Designing a minibinder against a redoxin domain-containing protein from Actinomycetota

Target sequence: MGDRDNSRVAAYLLSPGADIAPDPALRQLDLLYLDEPAPVLRQLGVEPGRSAVVVFCTGGCDLPPIQGTQVVRSGNPVLAARYALRTSAGRVGPGYALIDASGQLRYRTFDPAPGEHAAEIQVLINAVDDLP

Starting binder sequence: SKILTKEEVYQIIQKVLKKLKIKYKDTLLIVYLLRVEFRKKGYKKEPTSSQFLEVLEESAETVEDKKKKKVIKKFIKEVKKEL

Folding the sequences together gives this model.
């Protein structure tokens, strides 16, 4: 089972290639709520004991500052694949993942413009930091 | 109605989340529904306060779980007070 199977289903719901937004029906919420060990944290340069935002992209995805967390960028397609943030065409994201202070993957999504969503990401990471 | 920057929208959201002590799962649900509904509407510019409320109200109506819908409706009620 692993993180790849869960991430693949969620990636299809939020794929950057989708022409129409997915139905937000609640029965899909289990695909949104992640609680699994985040892969390859050391290779990503994520410092243990703190929450993190990992941005997967190959360029043009710098985030404005996000307070109270570490922000890490990766253009490595092998690492992006571990988060199911590599497209079927082999491109890295764009997208991001949220990792809590205990190293658990809590959310991930494709996002064609993560730099435009810093305020949204800030709300989410604040909520991740409030997890027990 | 007033045009809201993305920063203003999420400042209001964060204030209300804190006031109501809304936790991670419901926060993620609210943010997810906003992303879906804004994408569906196709807004290309920053929303007016009326557009923001419309998105929230329509998002609440997509929620089948009565407990989750109640949380979202309470959230919308408090957002209205901030606008």
């Amino acid at each position: 089972m692993g993180d790849r199977d869960n991430s693949r289903v969620a990636a299809y719901l939020l794929s950057p290639g989708a022409d129409i937004a997915p139905d937000p029906a609640l029965r899909q919420l289990d695909l949104l709520y992640l609680d699994e060990p985040a892969p390859v944290l050391r290779q990503l340069g994520v410092e243990p004991g703190r929450s993190a935002v990992v941005v997967f992209c190959t360029g043009g995805c710098d985030l404005p500052p996000i307070q109270g967390t570490q922000v890490v960028r990766s253009g490595n397609p092998v690492l992006a694949a571990r988060y199911a943030l590599r497209t079927s065409a082999g491109r890295v994201g764009p997208g991001y993942a949220l990792i809590d202070a205990s190293g658990q993957l809590r959310y991930r999504t494709f996002d064609p413009a993560p730099g435009e969503h810093a305020a949204e990401i800030q709300v989410l990471i604040n909520a991740v930091d409030d997890l027990p | 109605s007033k045009i809201l920057t993305k920063e203003e929208v999420y400042q209001i959201i964060q204030k209300v989340l804190k006031k109501l002590k809304i936790k991670y799962k419901d926060t993620l649900l609210i943010v997810y529904l906003l992303r879906v509904e804004f994408r569906k509407k196709g807004y290309k510019k920053e929303p007016t306060s009326s557009q923001f409320l419309e998105v929230l109200e329509e998002s609440a109506e997509t929620v089948e779980d009565k407990k989750k819908k109640k949380v979202i409706k309470k959230f919308i009620k408090e957002v209205k007070k901030e606008l």

All structures and effects on binding here are computed estimates, untested by experiment.

Trial 1. Is the binder with Y24E and E64Y predicted to bind worse than the starting design?

Result: Yes, far worse. Binder Tyr24 hydrogen-bonds to the backbone of target Arg106 and rests against Ala127, Val128 and Leu131. Glu24 forms a salt bridge with Arg106 but loses Leu131, and the binder shifts. Position 64 makes no steady contact either way, so a charge on this largely nonpolar patch is the likelier problem.

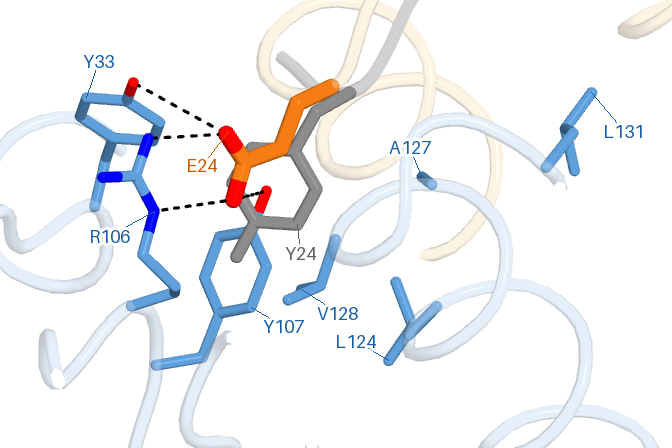
Y24E near target Arg106, Ala127, Val128 and Leu131, with the old side chain gray, the new one orange and target residues blue. The close-ups each come from a single predicted structure, whose polar contacts are dashed; some don't hold up in repeat predictions, and the text doesn't count them.

Trial 2. Does R35E send predicted binding up, down or nowhere?

Result: Down, sharply. Arg35, on the binder's second helix, forms salt bridges with target Asp111 and Glu120. The variant has no reliable binding arrangement, probably because glutamate repels those acids. The starting design remains the parent sequence.

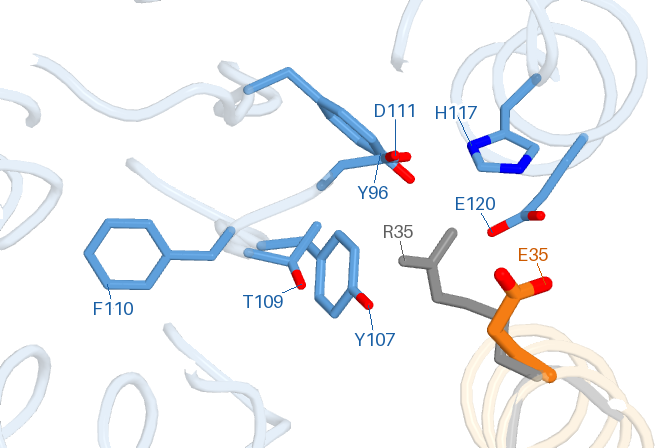
R35E laid onto the earlier pose, near target Asp111 and Glu120.

Trial 3. Would K6M with L28I be expected to mature affinity?

Result: Yes, predicted affinity improves. Binder Met6 gives up lysine's salt bridge with target Glu116 and only grazes Ala119. Ile28 keeps leucine's nonpolar packing against target Leu32, Tyr33 and Tyr107. Binder Tyr24 and Arg35 gain contacts, but neither swap clearly explains the improvement. Both enter the parent sequence.

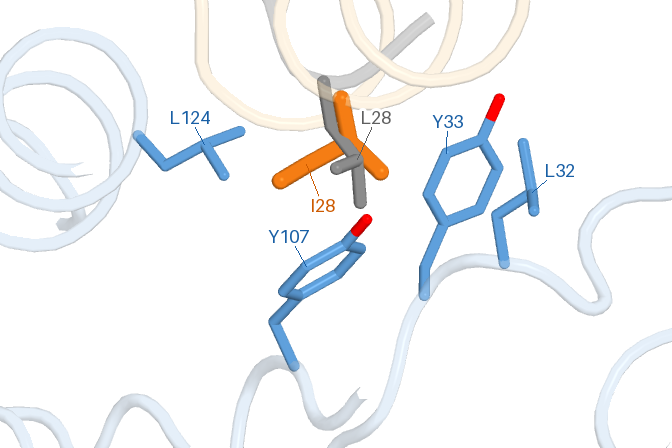
L28I among target Leu32, Tyr33, Tyr107 and Leu124.

Trial 4. What is the predicted binding outcome of L17Q with Y24R?

Result: A large reduction, with no dependable pose. Binder Leu17 only brushes target Val123, whereas Tyr24 covers Arg106, Val128 and Leu131. Arginine there would bring like charges together, though losing the first helix's leucine may also matter.

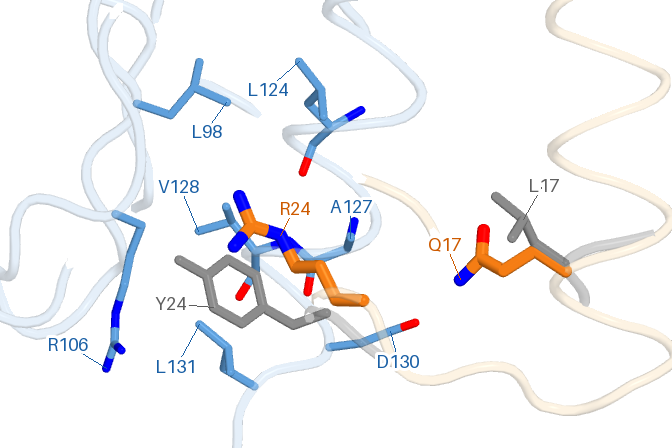
Y24R and L17Q laid onto the earlier pose, with target Arg106, Val128 and Leu131.

Trial 5. Does R35H give a stronger or weaker predicted binder?

Result: Weaker. Binder Arg35 reaches target Thr109, the Phe110 backbone, Asp111 and Glu120. The shorter, mostly neutral histidine retains only Glu120, and the pose shifts. In this parent sequence, it apparently finds nothing to replace the lost bonds.

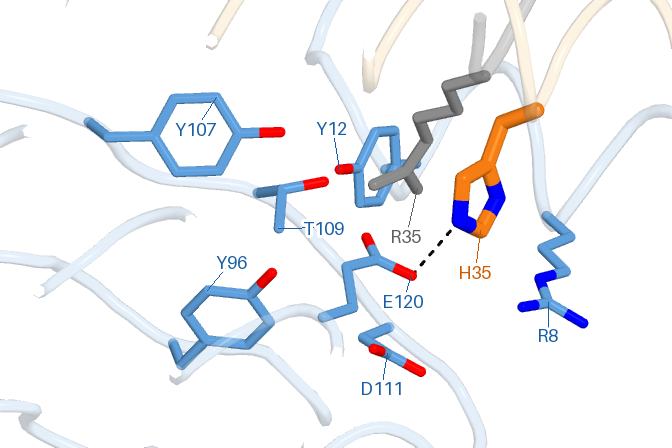
R35H near target Thr109, Asp111 and Glu120.

Trial 6. Are Y24L and Y32E together predicted to weaken or strengthen binding?

Result: They strengthen it. Binder Leu24 forgoes tyrosine's bonds to the target backbone but keeps the nonpolar patch covered, adding Tyr33 and Ala127. Binder Glu32 leaves target Tyr12, stays against Leu32 and hydrogen-bonds to Tyr107. Either swap could be responsible, and both are carried forward.

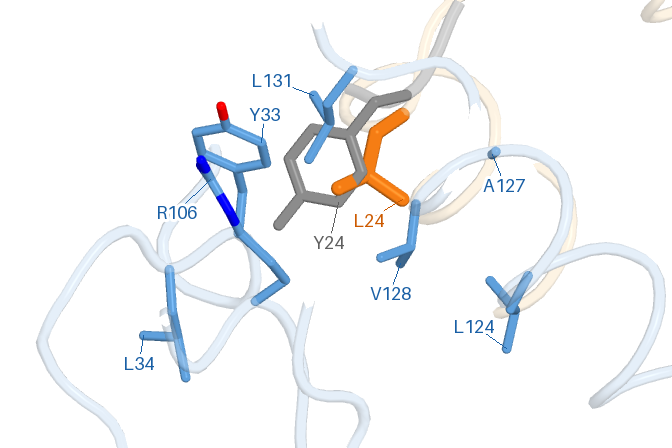
Y24L beside target Tyr33, Arg106, Ala127, Val128 and Leu131.

Trial 7. Is the V31K and D65E variant expected to bind worse than the parent sequence?

Result: Yes, much worse, with no convincing placement on the target. Binder Val31 sits against target Glu120 and Leu124, while loop residue Asp65 scarcely meets Gln28. Crowding a long, charged lysine into valine's place seems the more disruptive swap.

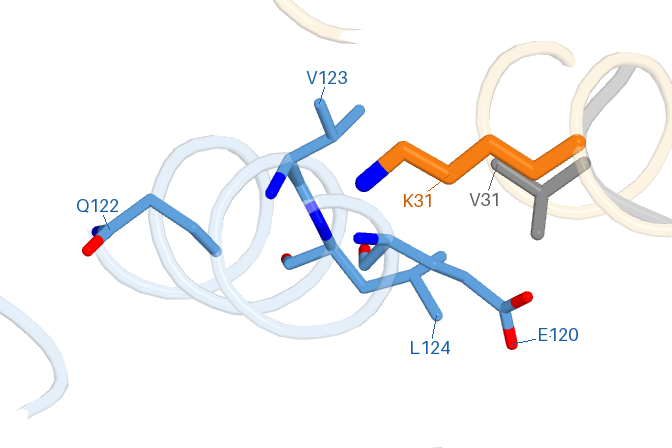
V31K laid onto the earlier pose, near target Glu120 and Leu124.

Trial 8. With K44N and D65W, is predicted binding up, down or flat?

Result: Flat. Binder position 44 stays clear of the target, and Trp65 now leans on target Leu26. Binder Lys25 takes over from Lys68 in pairing with target Asp30. Gains and losses may cancel, and the parent sequence stays unchanged.

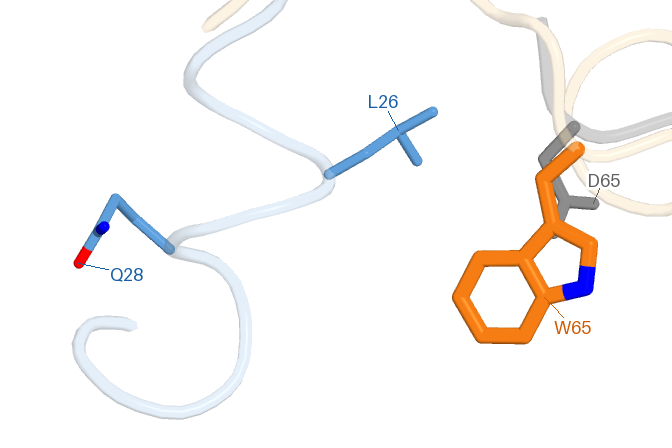
D65W near target Leu26 and Gln28.

Trial 9. Would I28E with L33I count as affinity-maturing in the predictions?

Result: No, predicted affinity erodes severely, and no trustworthy pose emerges. Binder Ile28 lies against target Tyr33 and Tyr107, where burying a charge is probably costly. Binder Leu33 has no steady contact, making its conservative swap the lesser suspect.

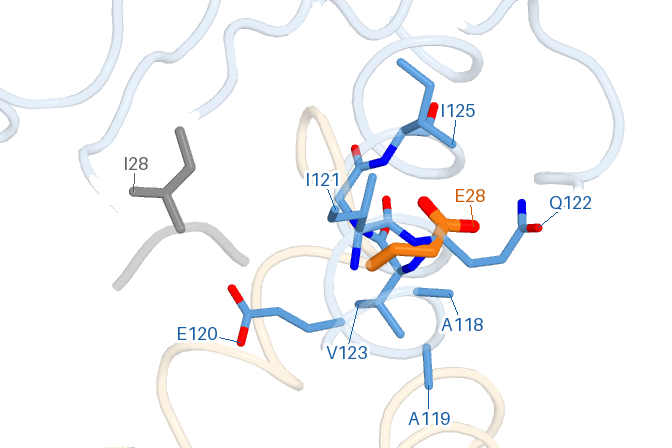
I28E laid onto the earlier pose, with target residues Ala118 through Ile125.

Trial 10. What outcome is computed for Q14D?

Result: A large reduction. Gln14, on the binder's first helix, packs against and hydrogen-bonds to target Asn126. The variant adopts a different pose, with Asp14 bonding to target Ser7. Aspartate may be too short, or its charge unsuitable, to hold the original contact.

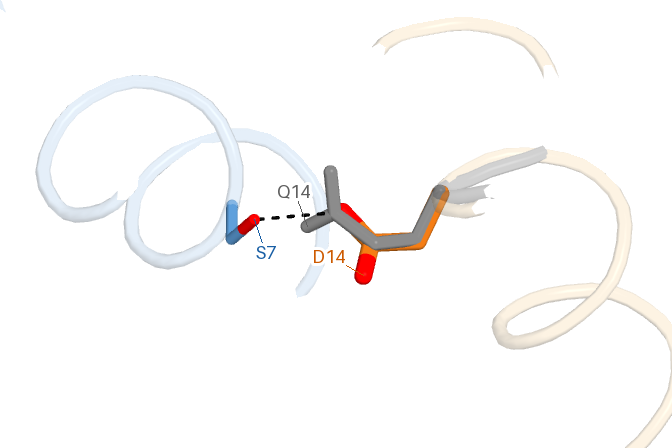
Q14D near target Ser7, with the old binder laid onto the new pose.

Trial 11. Would you expect a stronger or weaker binder from Q14E with L24Y?

Result: Weaker, as modeled. Binder Glu14 keeps the hydrogen bond to target Asn126 but loses the packing. Tyr24 regains its bond to the target's Arg106 backbone while leaving Tyr33. This fits a preference for glutamine and leucine, without separating their effects.

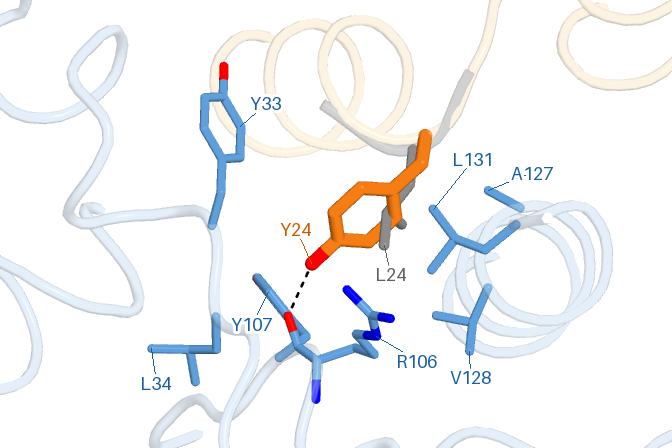
L24Y beside target Tyr33, Arg106, Ala127, Val128 and Leu131.

Trial 12. Do L33G and Y43F weaken or strengthen predicted binding?

Result: Neither; it holds steady. Neither original side chain has a stable target contact. Gly33 only skims target Arg27, which gains hydrogen bonds to binder Leu29, Ser59 and Thr62. These bring no clear benefit, and the swaps are dropped.

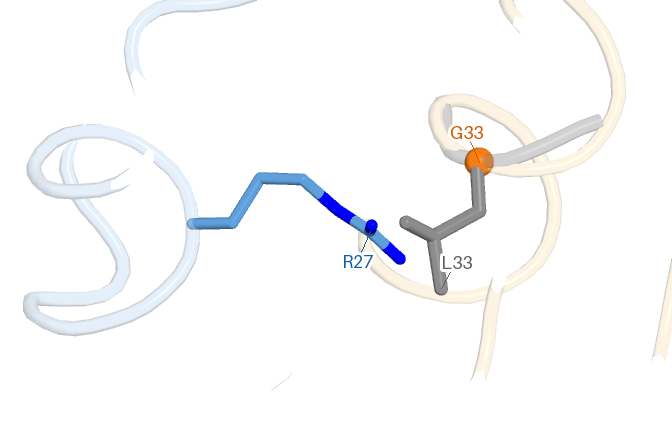
L33G near target Arg27.

Trial 13. Is predicted binding worse with Q14H and L24Q?

Result: Yes, far worse, and the binder's placement becomes uncertain. The swaps replace the glutamine that bonds to target Asn126 and put a polar amide where leucine covers Ala127, Val128 and Leu131. Either could account for the loss.

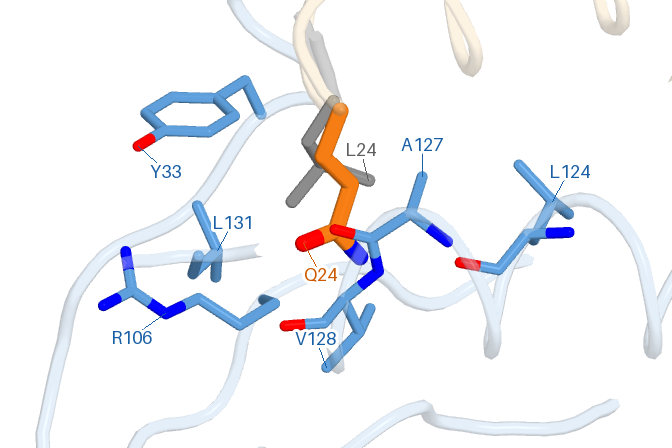
L24Q laid onto the earlier pose, near target Ala127, Val128 and Leu131.

Trial 14. In the current parent sequence, does R35H move predicted binding up, down or not at all?

Result: Up. Binder Arg35 bonds to target Tyr107, Thr109, Phe110 and Glu120. As the pose shifts, His35 instead packs against Arg8 and His117 and hydrogen-bonds to Tyr12 and Glu120. Binder Glu32 gains a salt bridge and a backbone hydrogen bond with target Arg8. Trial 5 had tyrosines at 24 and 32, so the new Glu32 pairing may explain the reversal. His35 is kept.

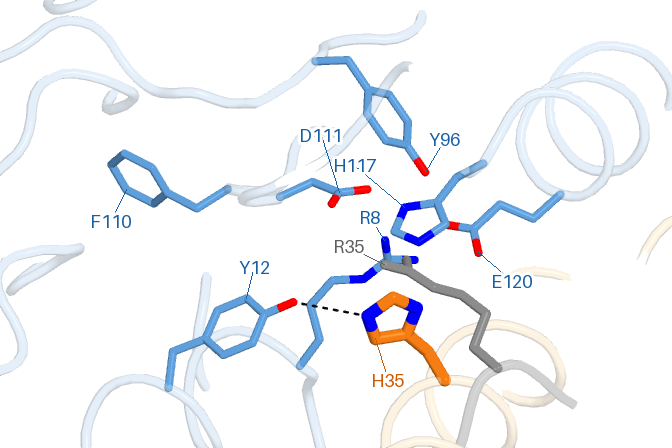
R35H among target Arg8, Tyr12, His117 and Glu120.

Trial 15. Are E7P and K68N together predicted to mature affinity?

Result: No, they erode it. Binder Lys68 forms salt bridges with target Asp3 and Asp30, whereas neutral Asn68 only brushes Leu29. Position 7 grazes target Ala119 either way, though proline could disturb the binder's helix. The pose shifts, and binder Glu32 loses its bond to the target's Arg8 backbone.

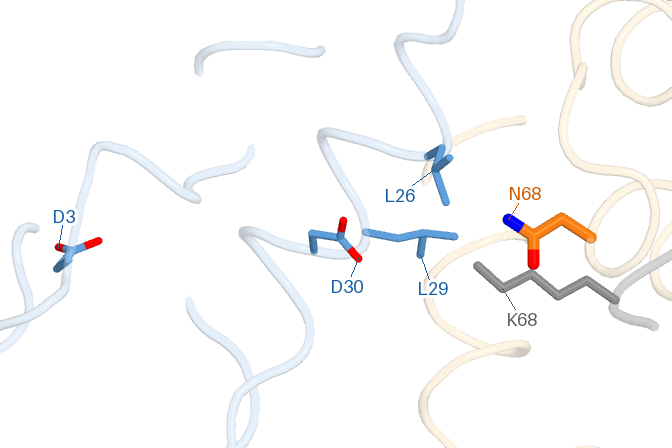
K68N near target Asp3, Leu29 and Asp30.

Trial 16. What is the modeled outcome of Y10E with E64D?

Result: A large reduction. Binder Tyr10 lies across target Ala119, Glu120 and Val123, while Glu10 touches only Gln122. Position 64 moves from target Gly2 to Gln28, and binder Glu32 loses target Arg8. Replacing a broad ring with an acid near Glu120 is the likelier cause.

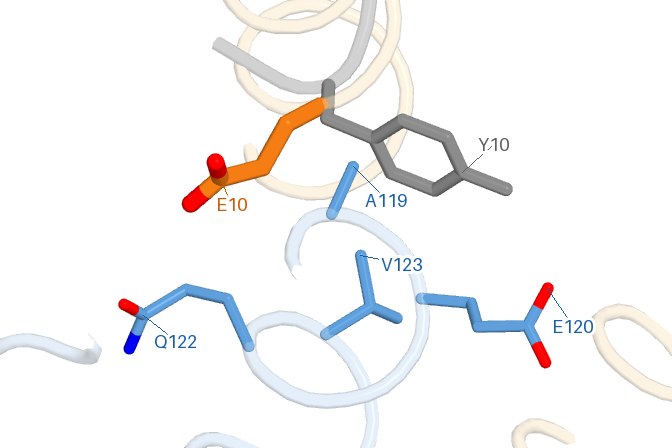
Y10E near target Ala119, Glu120, Gln122 and Val123.

The best design comes from trial 14 and carries K6M, Y24L, L28I, Y32E and R35H. It is predicted to bind far better than the start, with a confidently modeled interface.

Final binder sequence: SKILTMEEVYQIIQKVLKKLKIKLKDTILIVELLHVEFRKKGYKKEPTSSQFLEVLEESAETVEDKKKKKVIKKFIKEVKKEL

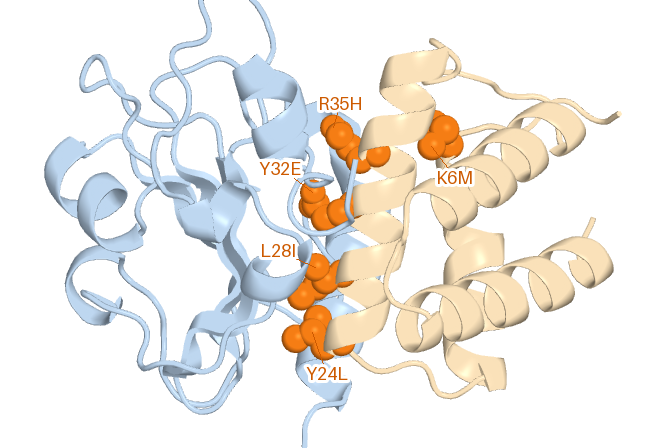
The final complex, with the target pale blue, the binder pale orange and side chains that differ from the start as orange spheres.

The predictions favor a nonpolar face on the binder's second helix: leucine at 24 against target Ala127, Val128 and Leu131, isoleucine at 28 against Leu32, Tyr33 and Tyr107, and compact valine at 31 against Leu124. On the first helix, they favor aromatic Tyr10 over target Val123 and neutral Gln14 at Asn126.

Around that face, they favor binder Glu32 paired with target Arg8, and Lys68 with target Asp3 and Asp30. Binder position 35 needs a hydrogen-bond donor for target Glu120: arginine in the earlier background, histidine once Leu24 and Glu32 are present. They disfavor glutamate at 35 and aspartate at 14. Evidence from paired swaps also argues against charges at 10, 24, 28 and 31, and against glutamine at 24.